Fitting a minibinder to a CUB domain of MEGF8

A phenylalanine flanked by tyrosines lies on a β-strand in the middle of this binding site, on a CUB domain of human multiple epidermal growth factor-like domains protein 8 (MEGF8). Its partner here is a helical minibinder of 74 residues. Every structure and every effect on binding described below is computed, not measured.

Target sequence: CKGQRQVLREAPGFVTDGAGNYSVNGNCEWLIEAPSPQHRILLDFLFLDTECTYDYLFVYDGDSPRGPLLASLSGSTRPPPIEASSGKMLLHLFSDANYNLLGFNASFRFS

Starting binder: RLPEDLSARERDALGFFMAFVYFELRDNGEERDRDEIYEDAIDAVEEQFGGISEELREFMRDYFREAYAEFASQ

Predicted complex (target, then binder):
């Protein structure tokens, strides 16, 4: 998932970095798109586990880092639910180190 | 080379800076001026996280110069 954005349009659904091989400094992106900008997107984490110093999961309202930053997540504490109001939510897993960790698993729904 | 006494806010700010630089170089690096990209990234950090120490700003500048040089070498 080197800079390749995965687009998710069917809810309820799940988003995860999986147990896959992230063997290089990586940028993994998921864009959740609701059917219209009037929908809200609720993201609810099942777990978050980043053990690298500079591994972060950034969550943006919209499809770009220039939009509102809803969360900057790291560590192993499960965050509270996150809501986007633009009809789009961008998740970006940024890794500055090479680890084979799960990272996160979250469910999402439109409202 | 990373400042060891960063607060949680400062660590998040640095991570965000690095992620922002990644997006800008990937999407706009061939079209935008290097210095404009850097200033946008700094501005974005300050908007989201507030002011940053001079030590952290120096690290961010050095990081950006290396990232840009690597980008430009491709």
């Amino acid at each position: 998932c080197k800079g390749q954005r995965q687009v998710l349009r069917e809810a309820p659904g799940f988003v995860t970095d999986g147990a896959g091989n992230y063997s290089v400094n990586g940028n993994c992106e998921w864009l959740i798109e609701a059917p219209s900008p009037q929908h809200r997107i609720l993201l609810d984490f099942l777990f978050l586990d980043t053990e690298c110093t500079y591994d972060y999961l950034f969550v943006y309202d919209g499809d770009s880092p220039r939009g509102p930053l809803l969360a900057s997540l790291s560590g192993s504490t499960r965050p509270p639910p996150i809501e986007a109001s633009s009809g789009k939510m961008l998740l970006h897993l940024f890794s500055d180190a090479n680890y084979n960790l799960l990272g996160f698993n979250a469910s999402f729904r439109f409202s | 080379r990373l400042p060891e006494d960063l607060s949680a806010r400062e660590r998040d700010a640095l991570g965000f800076f690095m992620a922002f630089v990644y997006f800008e170089l990937r999407d706009n690096g061939e079209e935008r001026d290097r210095d404009e990209i850097y200033e946008d990234a700094i501005d974005a950090v300050e908007e989201q996280f507030g002011g940053i120490s001079e030590e952290l700003r120096e690290f961010m500048r050095d990081y950006f110069r290396e990232a840009y040089a690597e980008f430009a070498s491709q």

That phenylalanine, target F58, meets F16 and A19 of the binder's first helix. Farther along, the helix passes P65 and R66 in a target loop and reaches target E29 and R5. The second helix adds contacts with target R66 and L69. Each trial makes one substitution in the incumbent, the best design so far, and is judged against it.

Trial 1 makes M18->Y in the first helix, where the methionine rests against target F94. The predicted effect is negative. Tyrosine still meets F94, and binder R11 gains contact with target T53, but binder F16 leaves target F58 and Y60, and binder D12 loses its hydrogen bond to target S72. The rigid ring may shift the helix.

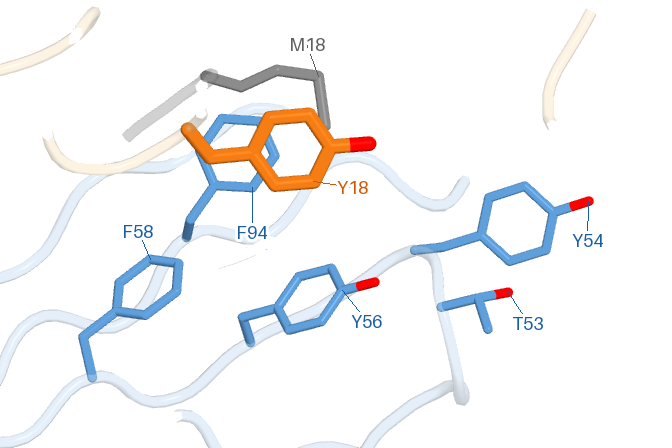
M18->Y, with the old side chain in gray, the new one in orange and target residues, including Y56, F58 and F94, in blue. Dashes in these pictures mark polar contacts in a single prediction; only those that persist from model to model count as bonds in the text.

Trial 2, R26->K, changes an arginine that forms a salt bridge with target E29 while lying close to the like charge of target R5. The calculation is essentially indifferent, and the incumbent stays. Lysine reproduces both relationships, and binder F23 picks up target L90. Either cation seems able to serve.

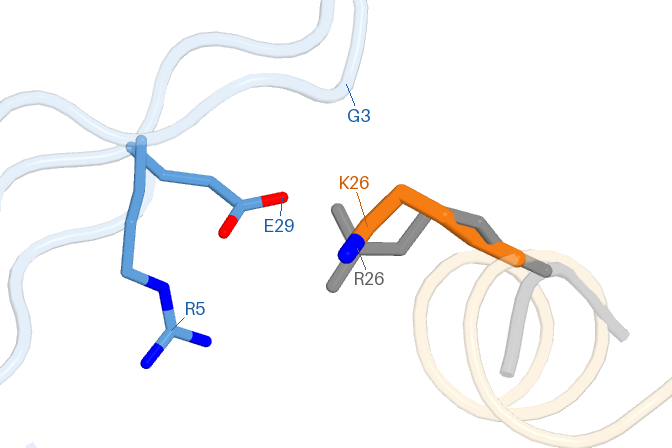
R26->K beside target G3, R5 and E29.

In trial 3, F23->W replaces a ring that lies against target E29, P65 and H92. The calculation disfavors it. Tryptophan keeps E29 and P65 but trades H92 for L90, which suggests that the larger ring cannot settle in the same place.

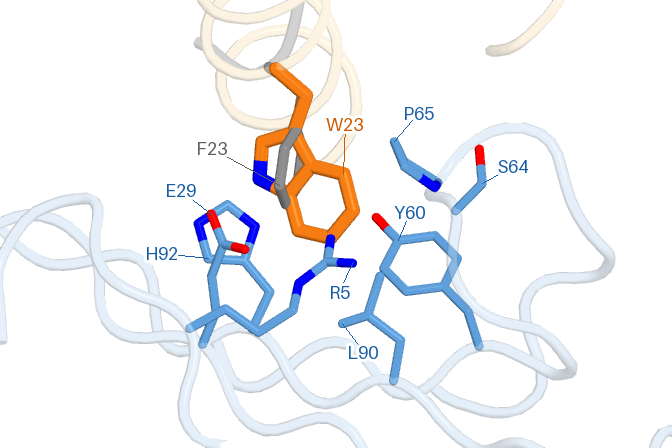
F23->W among target residues including E29, P65, L90 and H92.

Trial 4 gives the same phenylalanine a hydroxyl group, F23->Y. Here too the predicted effect is negative. Tyrosine retains the old neighbors, adds target L90 and hydrogen-bonds to E29, while the distant bond between binder D12 and target S72 disappears. The extra length may cost more in overall fit than the new contacts repay.

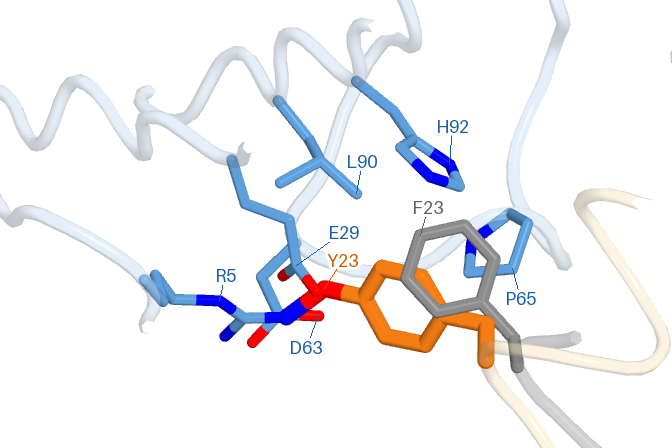
F23->Y with target R5, E29, D63, P65, L90 and H92.

Trial 5 removes a hydroxyl in the third helix with Y63->F, at a residue that only grazes target F94. The substitution is disfavored by the calculation. Phenylalanine has no lasting contact with the target, and so small a change at the interface does not readily explain the result.

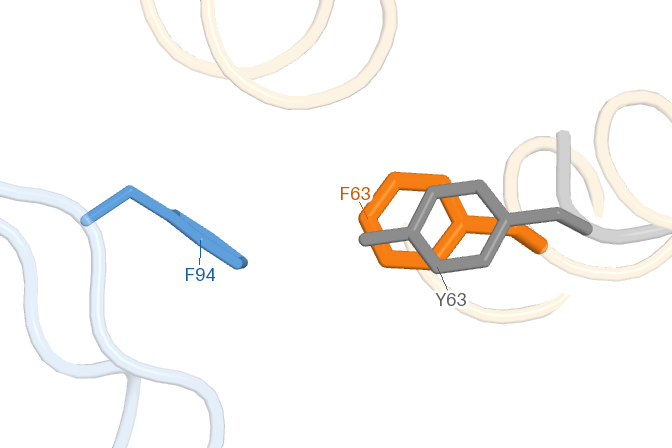
Y63->F shown with target F94.

Trial 6 is G15->L, at a first-helix glycine that just brushes target Y56 and F58. Its predicted effect is negative, and the binder can no longer be placed reliably on the target. A plausible inference is that the helix passes too close to these rings to admit a leucine.

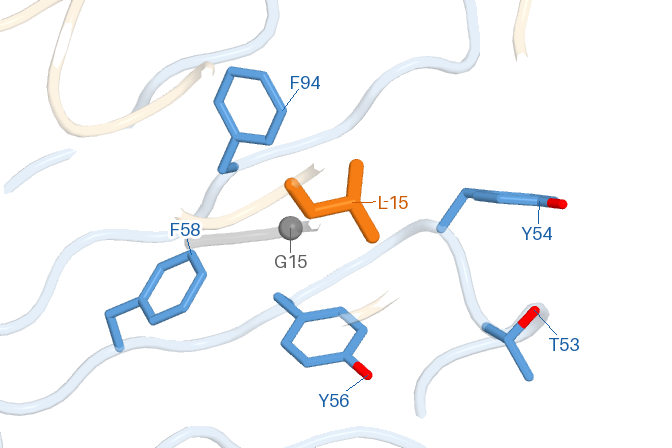
G15->L with target T53, Y54, Y56, F58 and F94.

Trial 7, D12->Y, replaces an aspartate that hydrogen-bonds to target S72. The calculation favors the incumbent. Tyrosine spreads over target Y56, S72 and S74 and hydrogen-bonds to S74, so a shortage of contacts is not the explanation. This position may simply suit a smaller side chain.

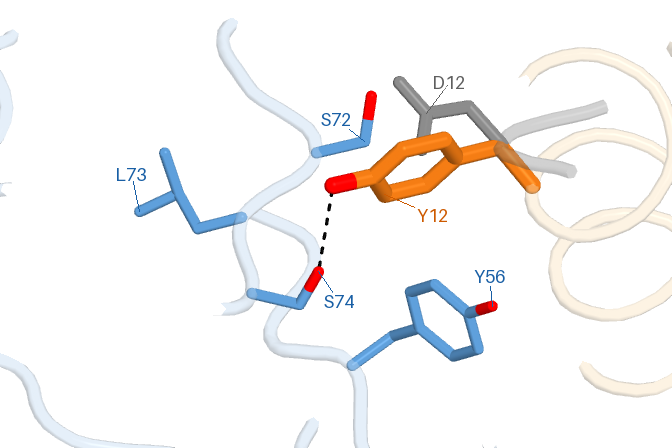
D12->Y beside target Y56, S72, L73 and S74.

Trial 8 returns to the methionine on target F94 with M18->K. The predicted effect is strongly positive, and this design becomes the incumbent. Lysine keeps the F94 contact and adds a salt bridge to target D96, while binder D12 settles against target Y56 and gains a backbone hydrogen bond with it. Lysine probably suits the spot because its flexible hydrocarbon stem can lie along the ring while its charged tip reaches the acid, a pairing that neither methionine nor tyrosine offers.

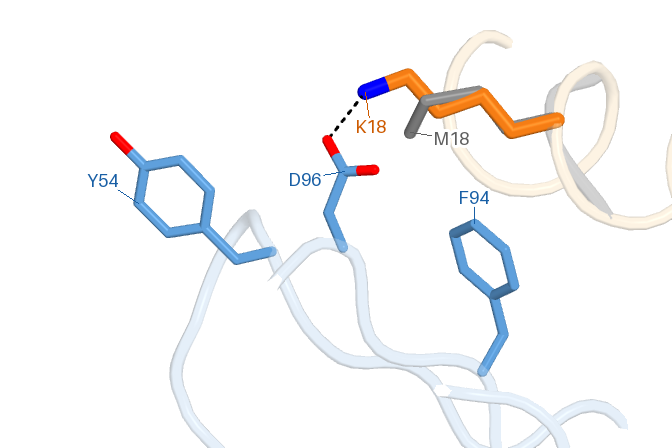
M18->K with target Y54, F94 and D96.

With K18 carried forward, trial 9 makes E24->W at a glutamate that pairs with target R66. The result is disfavored by the calculation. Tryptophan leans on target P65 and R66, but the salt bridge is gone. Binder Y22 also loses the incumbent's hydrogen bond to target E29 and contact with H92, and binder R26 loses its bond to the backbone of target G3. Aromatic surface appears to be a poor exchange for a complementary charge here.

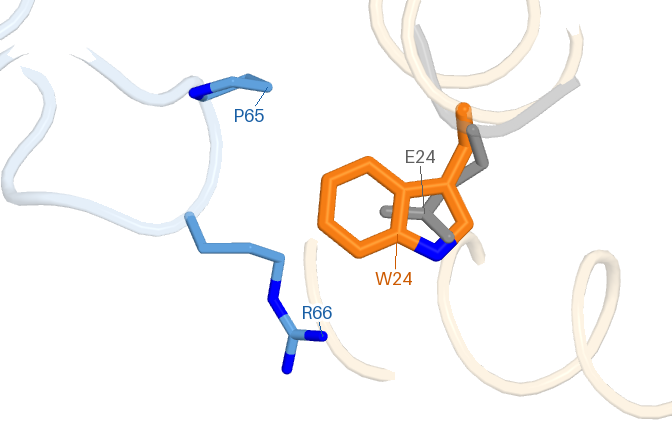
E24->W next to target P65 and R66.

Trial 10, F23->I, revisits the ring that meets target E29, P65 and H92. The calculation favors the substitution, and I23 joins K18 in the incumbent. Isoleucine touches the same neighbors, and binder E24 and D40 now nestle against target R66. The Y22 and R26 interactions lost in trial 9 are lost here too, so they are evidently not essential. Compared with phenylalanine, tyrosine or tryptophan, a compact aliphatic group may let the binder sit more snugly against the target loop.

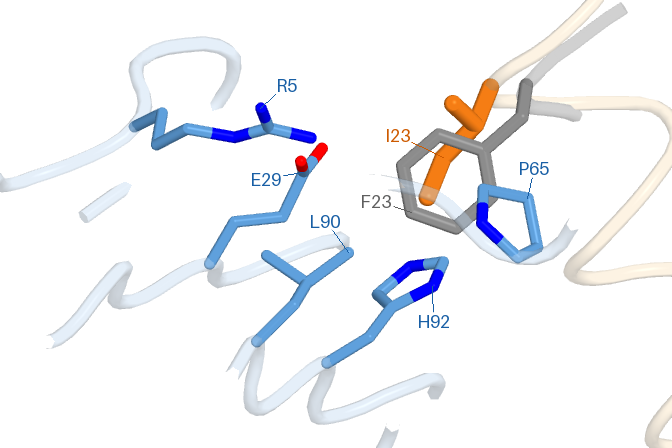
F23->I among target R5, E29, P65, L90 and H92.

Trial 11 makes Q48->V in the second helix, where glutamine touches target L69. The predicted effect is roughly neutral, and Q48 is retained. Valine also reaches L69, although the backbone hydrogen bond between binder D12 and target Y56 is lost. The glutamine's amide seems to contribute little.

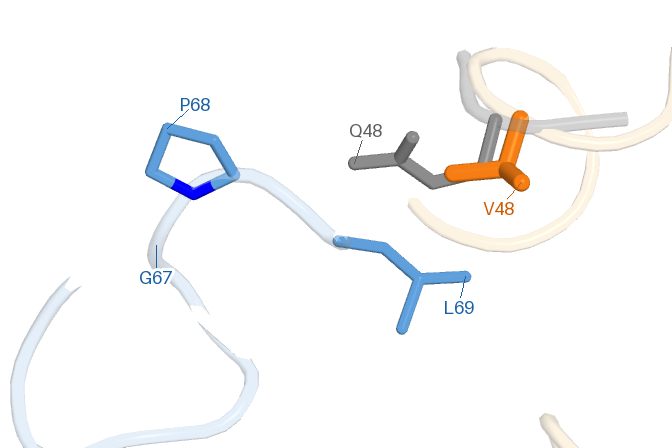
Q48->V beside target G67, P68 and L69.

In trial 12, F20->L replaces a first-helix ring lying across target P65 and R66. The calculation strongly disfavors it. Leucine holds on to P65 alone, and binder D40 no longer fits closely against R66. A flat aromatic face probably supports the long arginine side chain, and its position near the binder's acids, in a way that leucine cannot.

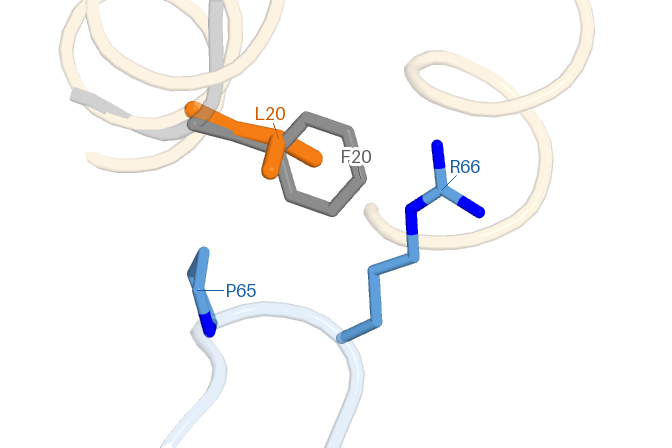
F20->L with target P65 and R66.

Trial 13 reverses a charge with R26->E, at the arginine that pairs with target E29 near target R5. The predicted effect is large and negative. Glutamate finds no stable partner, not even R5, and binder E24 loses its close fit with target R66. Since lysine is tolerated, the likely requirement is a positive charge for E29, which outweighs any repulsion from R5.

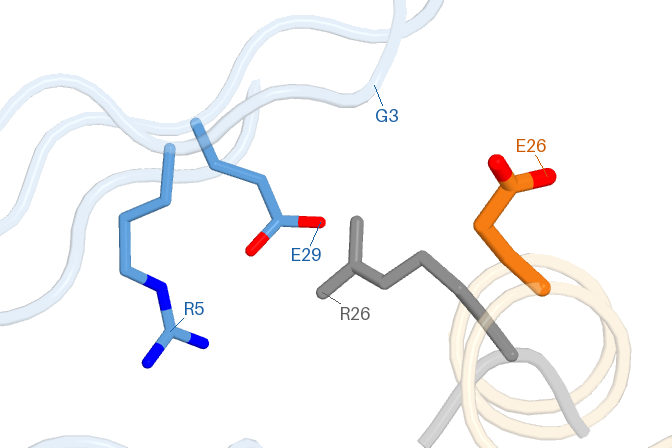
R26->E shown with target G3, R5 and E29.

Trial 14 is D12->T. In the incumbent, this aspartate lies against target Y56 and hydrogen-bonds with it, in part through the backbone. The predicted effect is positive, and T12 is carried forward. Threonine stays against Y56 without those bonds. Binder R11 also loses its backbone bond with Y56, while binder R26 regains its bond to target G3. A small, uncharged side chain may be cheaper to bury beside the ring than a carboxylate, while avoiding the bulk of tyrosine.

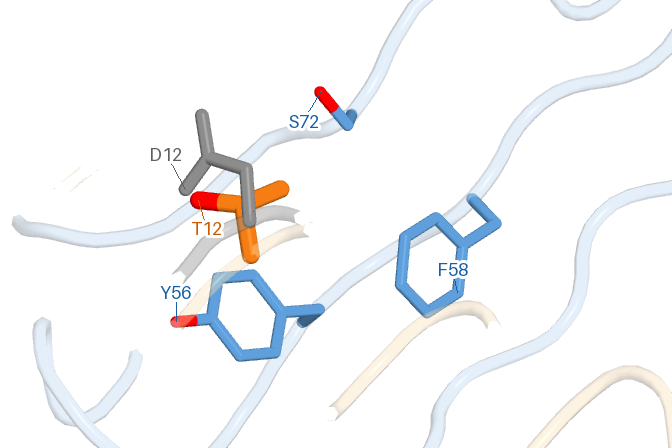
D12->T beside target Y56, F58 and S72.

Trial 15, D27->N, neutralizes a first-helix aspartate at the edge of contact with target R5. It is disfavored by the calculation. Asparagine is just as marginal a neighbor, so the contacts offer no explanation, though a longer-range attraction to the arginine may have been lost.

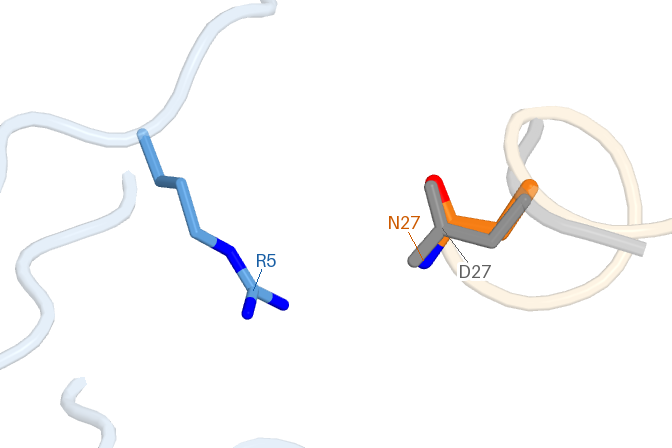
D27->N shown with target R5.

Trial 16 makes I23->W, replacing the isoleucine seated among target E29, P65 and H92. The predicted effect is strongly negative. Tryptophan keeps those neighbors, adds target R5 and L90 and hydrogen-bonds to H92, and binder R11 and Y22 gain contacts with target T53 and H92, respectively. However, binder F16 parts from target Y60, binder F20 parts from target P65, and binder E24 loosens against target R66. As in the earlier trials at this position, a bulky ring seems to make its local contacts at the expense of the overall fit.

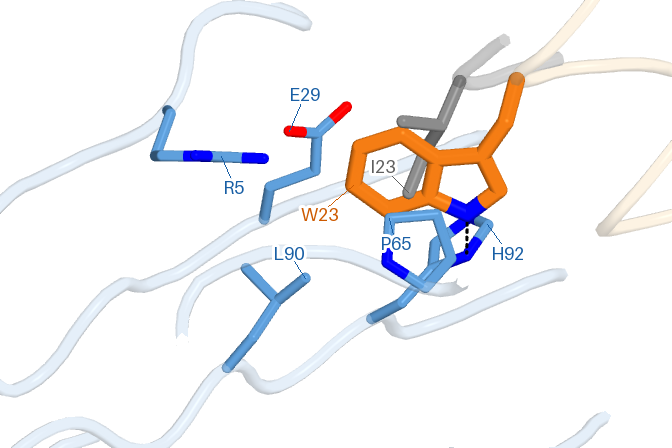
I23->W among target R5, E29, P65, L90 and H92.

Trial 17, F16->G, removes a side chain that spans target F58, Y60 and L69. The substitution is heavily disfavored by the calculation. Glycine scarcely reaches F58, and a new contact between binder R11 and target T53 does not compensate. The likely cost is an uncovered hydrophobic patch, perhaps compounded by glycine's tendency to destabilize a helix.

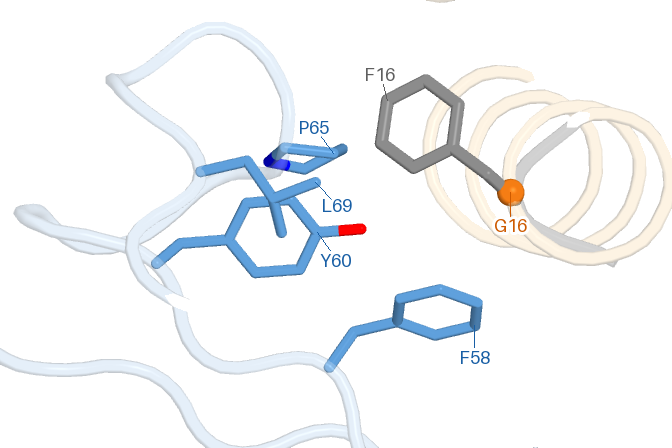
F16->G with target F58, Y60, P65 and L69.

The best design is therefore the incumbent from trial 14, which carries D12->T, M18->K and F23->I. The calculation favors it over the starting binder by a wide margin, and its interface is modelled with confidence.

Final binder: RLPEDLSARERTALGFFKAFVYIELRDNGEERDRDEIYEDAIDAVEEQFGGISEELREFMRDYFREAYAEFASQ

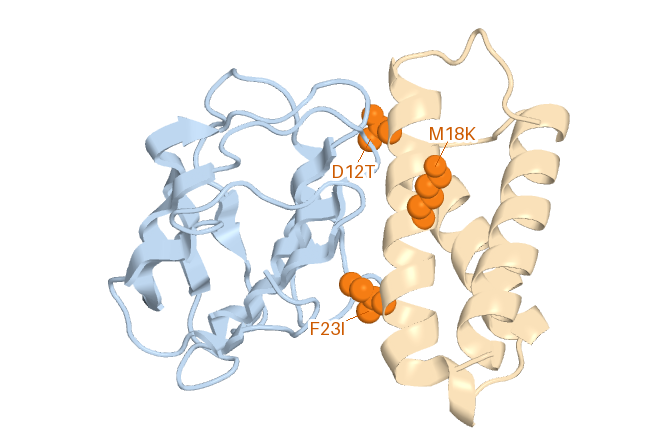
The whole final complex, with the target in pale blue, the binder in pale orange and the substituted side chains T12, K18 and I23 as orange spheres.

The predictions favor a binder that lays one helix across the target's aromatic strands, with each side chain sized to its place. Binder positions 16 and 20 call for phenylalanine, the former over target F58, Y60 and L69 and the latter across target P65 and R66. Small residues, binder T12, G15 and A19, lie where the helix passes target Y56 and F58, and position 23 does best with a compact hydrophobic group such as isoleucine. In the second helix, binder Q48 and F49 border target L69, with valine an acceptable alternative at 48.

Around this core, the predictions favor matched charges: lysine at binder position 18 for target D96, arginine or lysine at 26 for target E29, and acids at 24 and 27 near target R66 and R5, respectively. Binder D40, though untested, also pairs with R66, and binder Y63 is better kept than changed to phenylalanine. The substitutions to avoid are those that shrink the rings at 16 and 20, remove or reverse the matched charges, or add bulk at 12, 15, 18 or 23, even when the larger side chain makes new contacts of its own.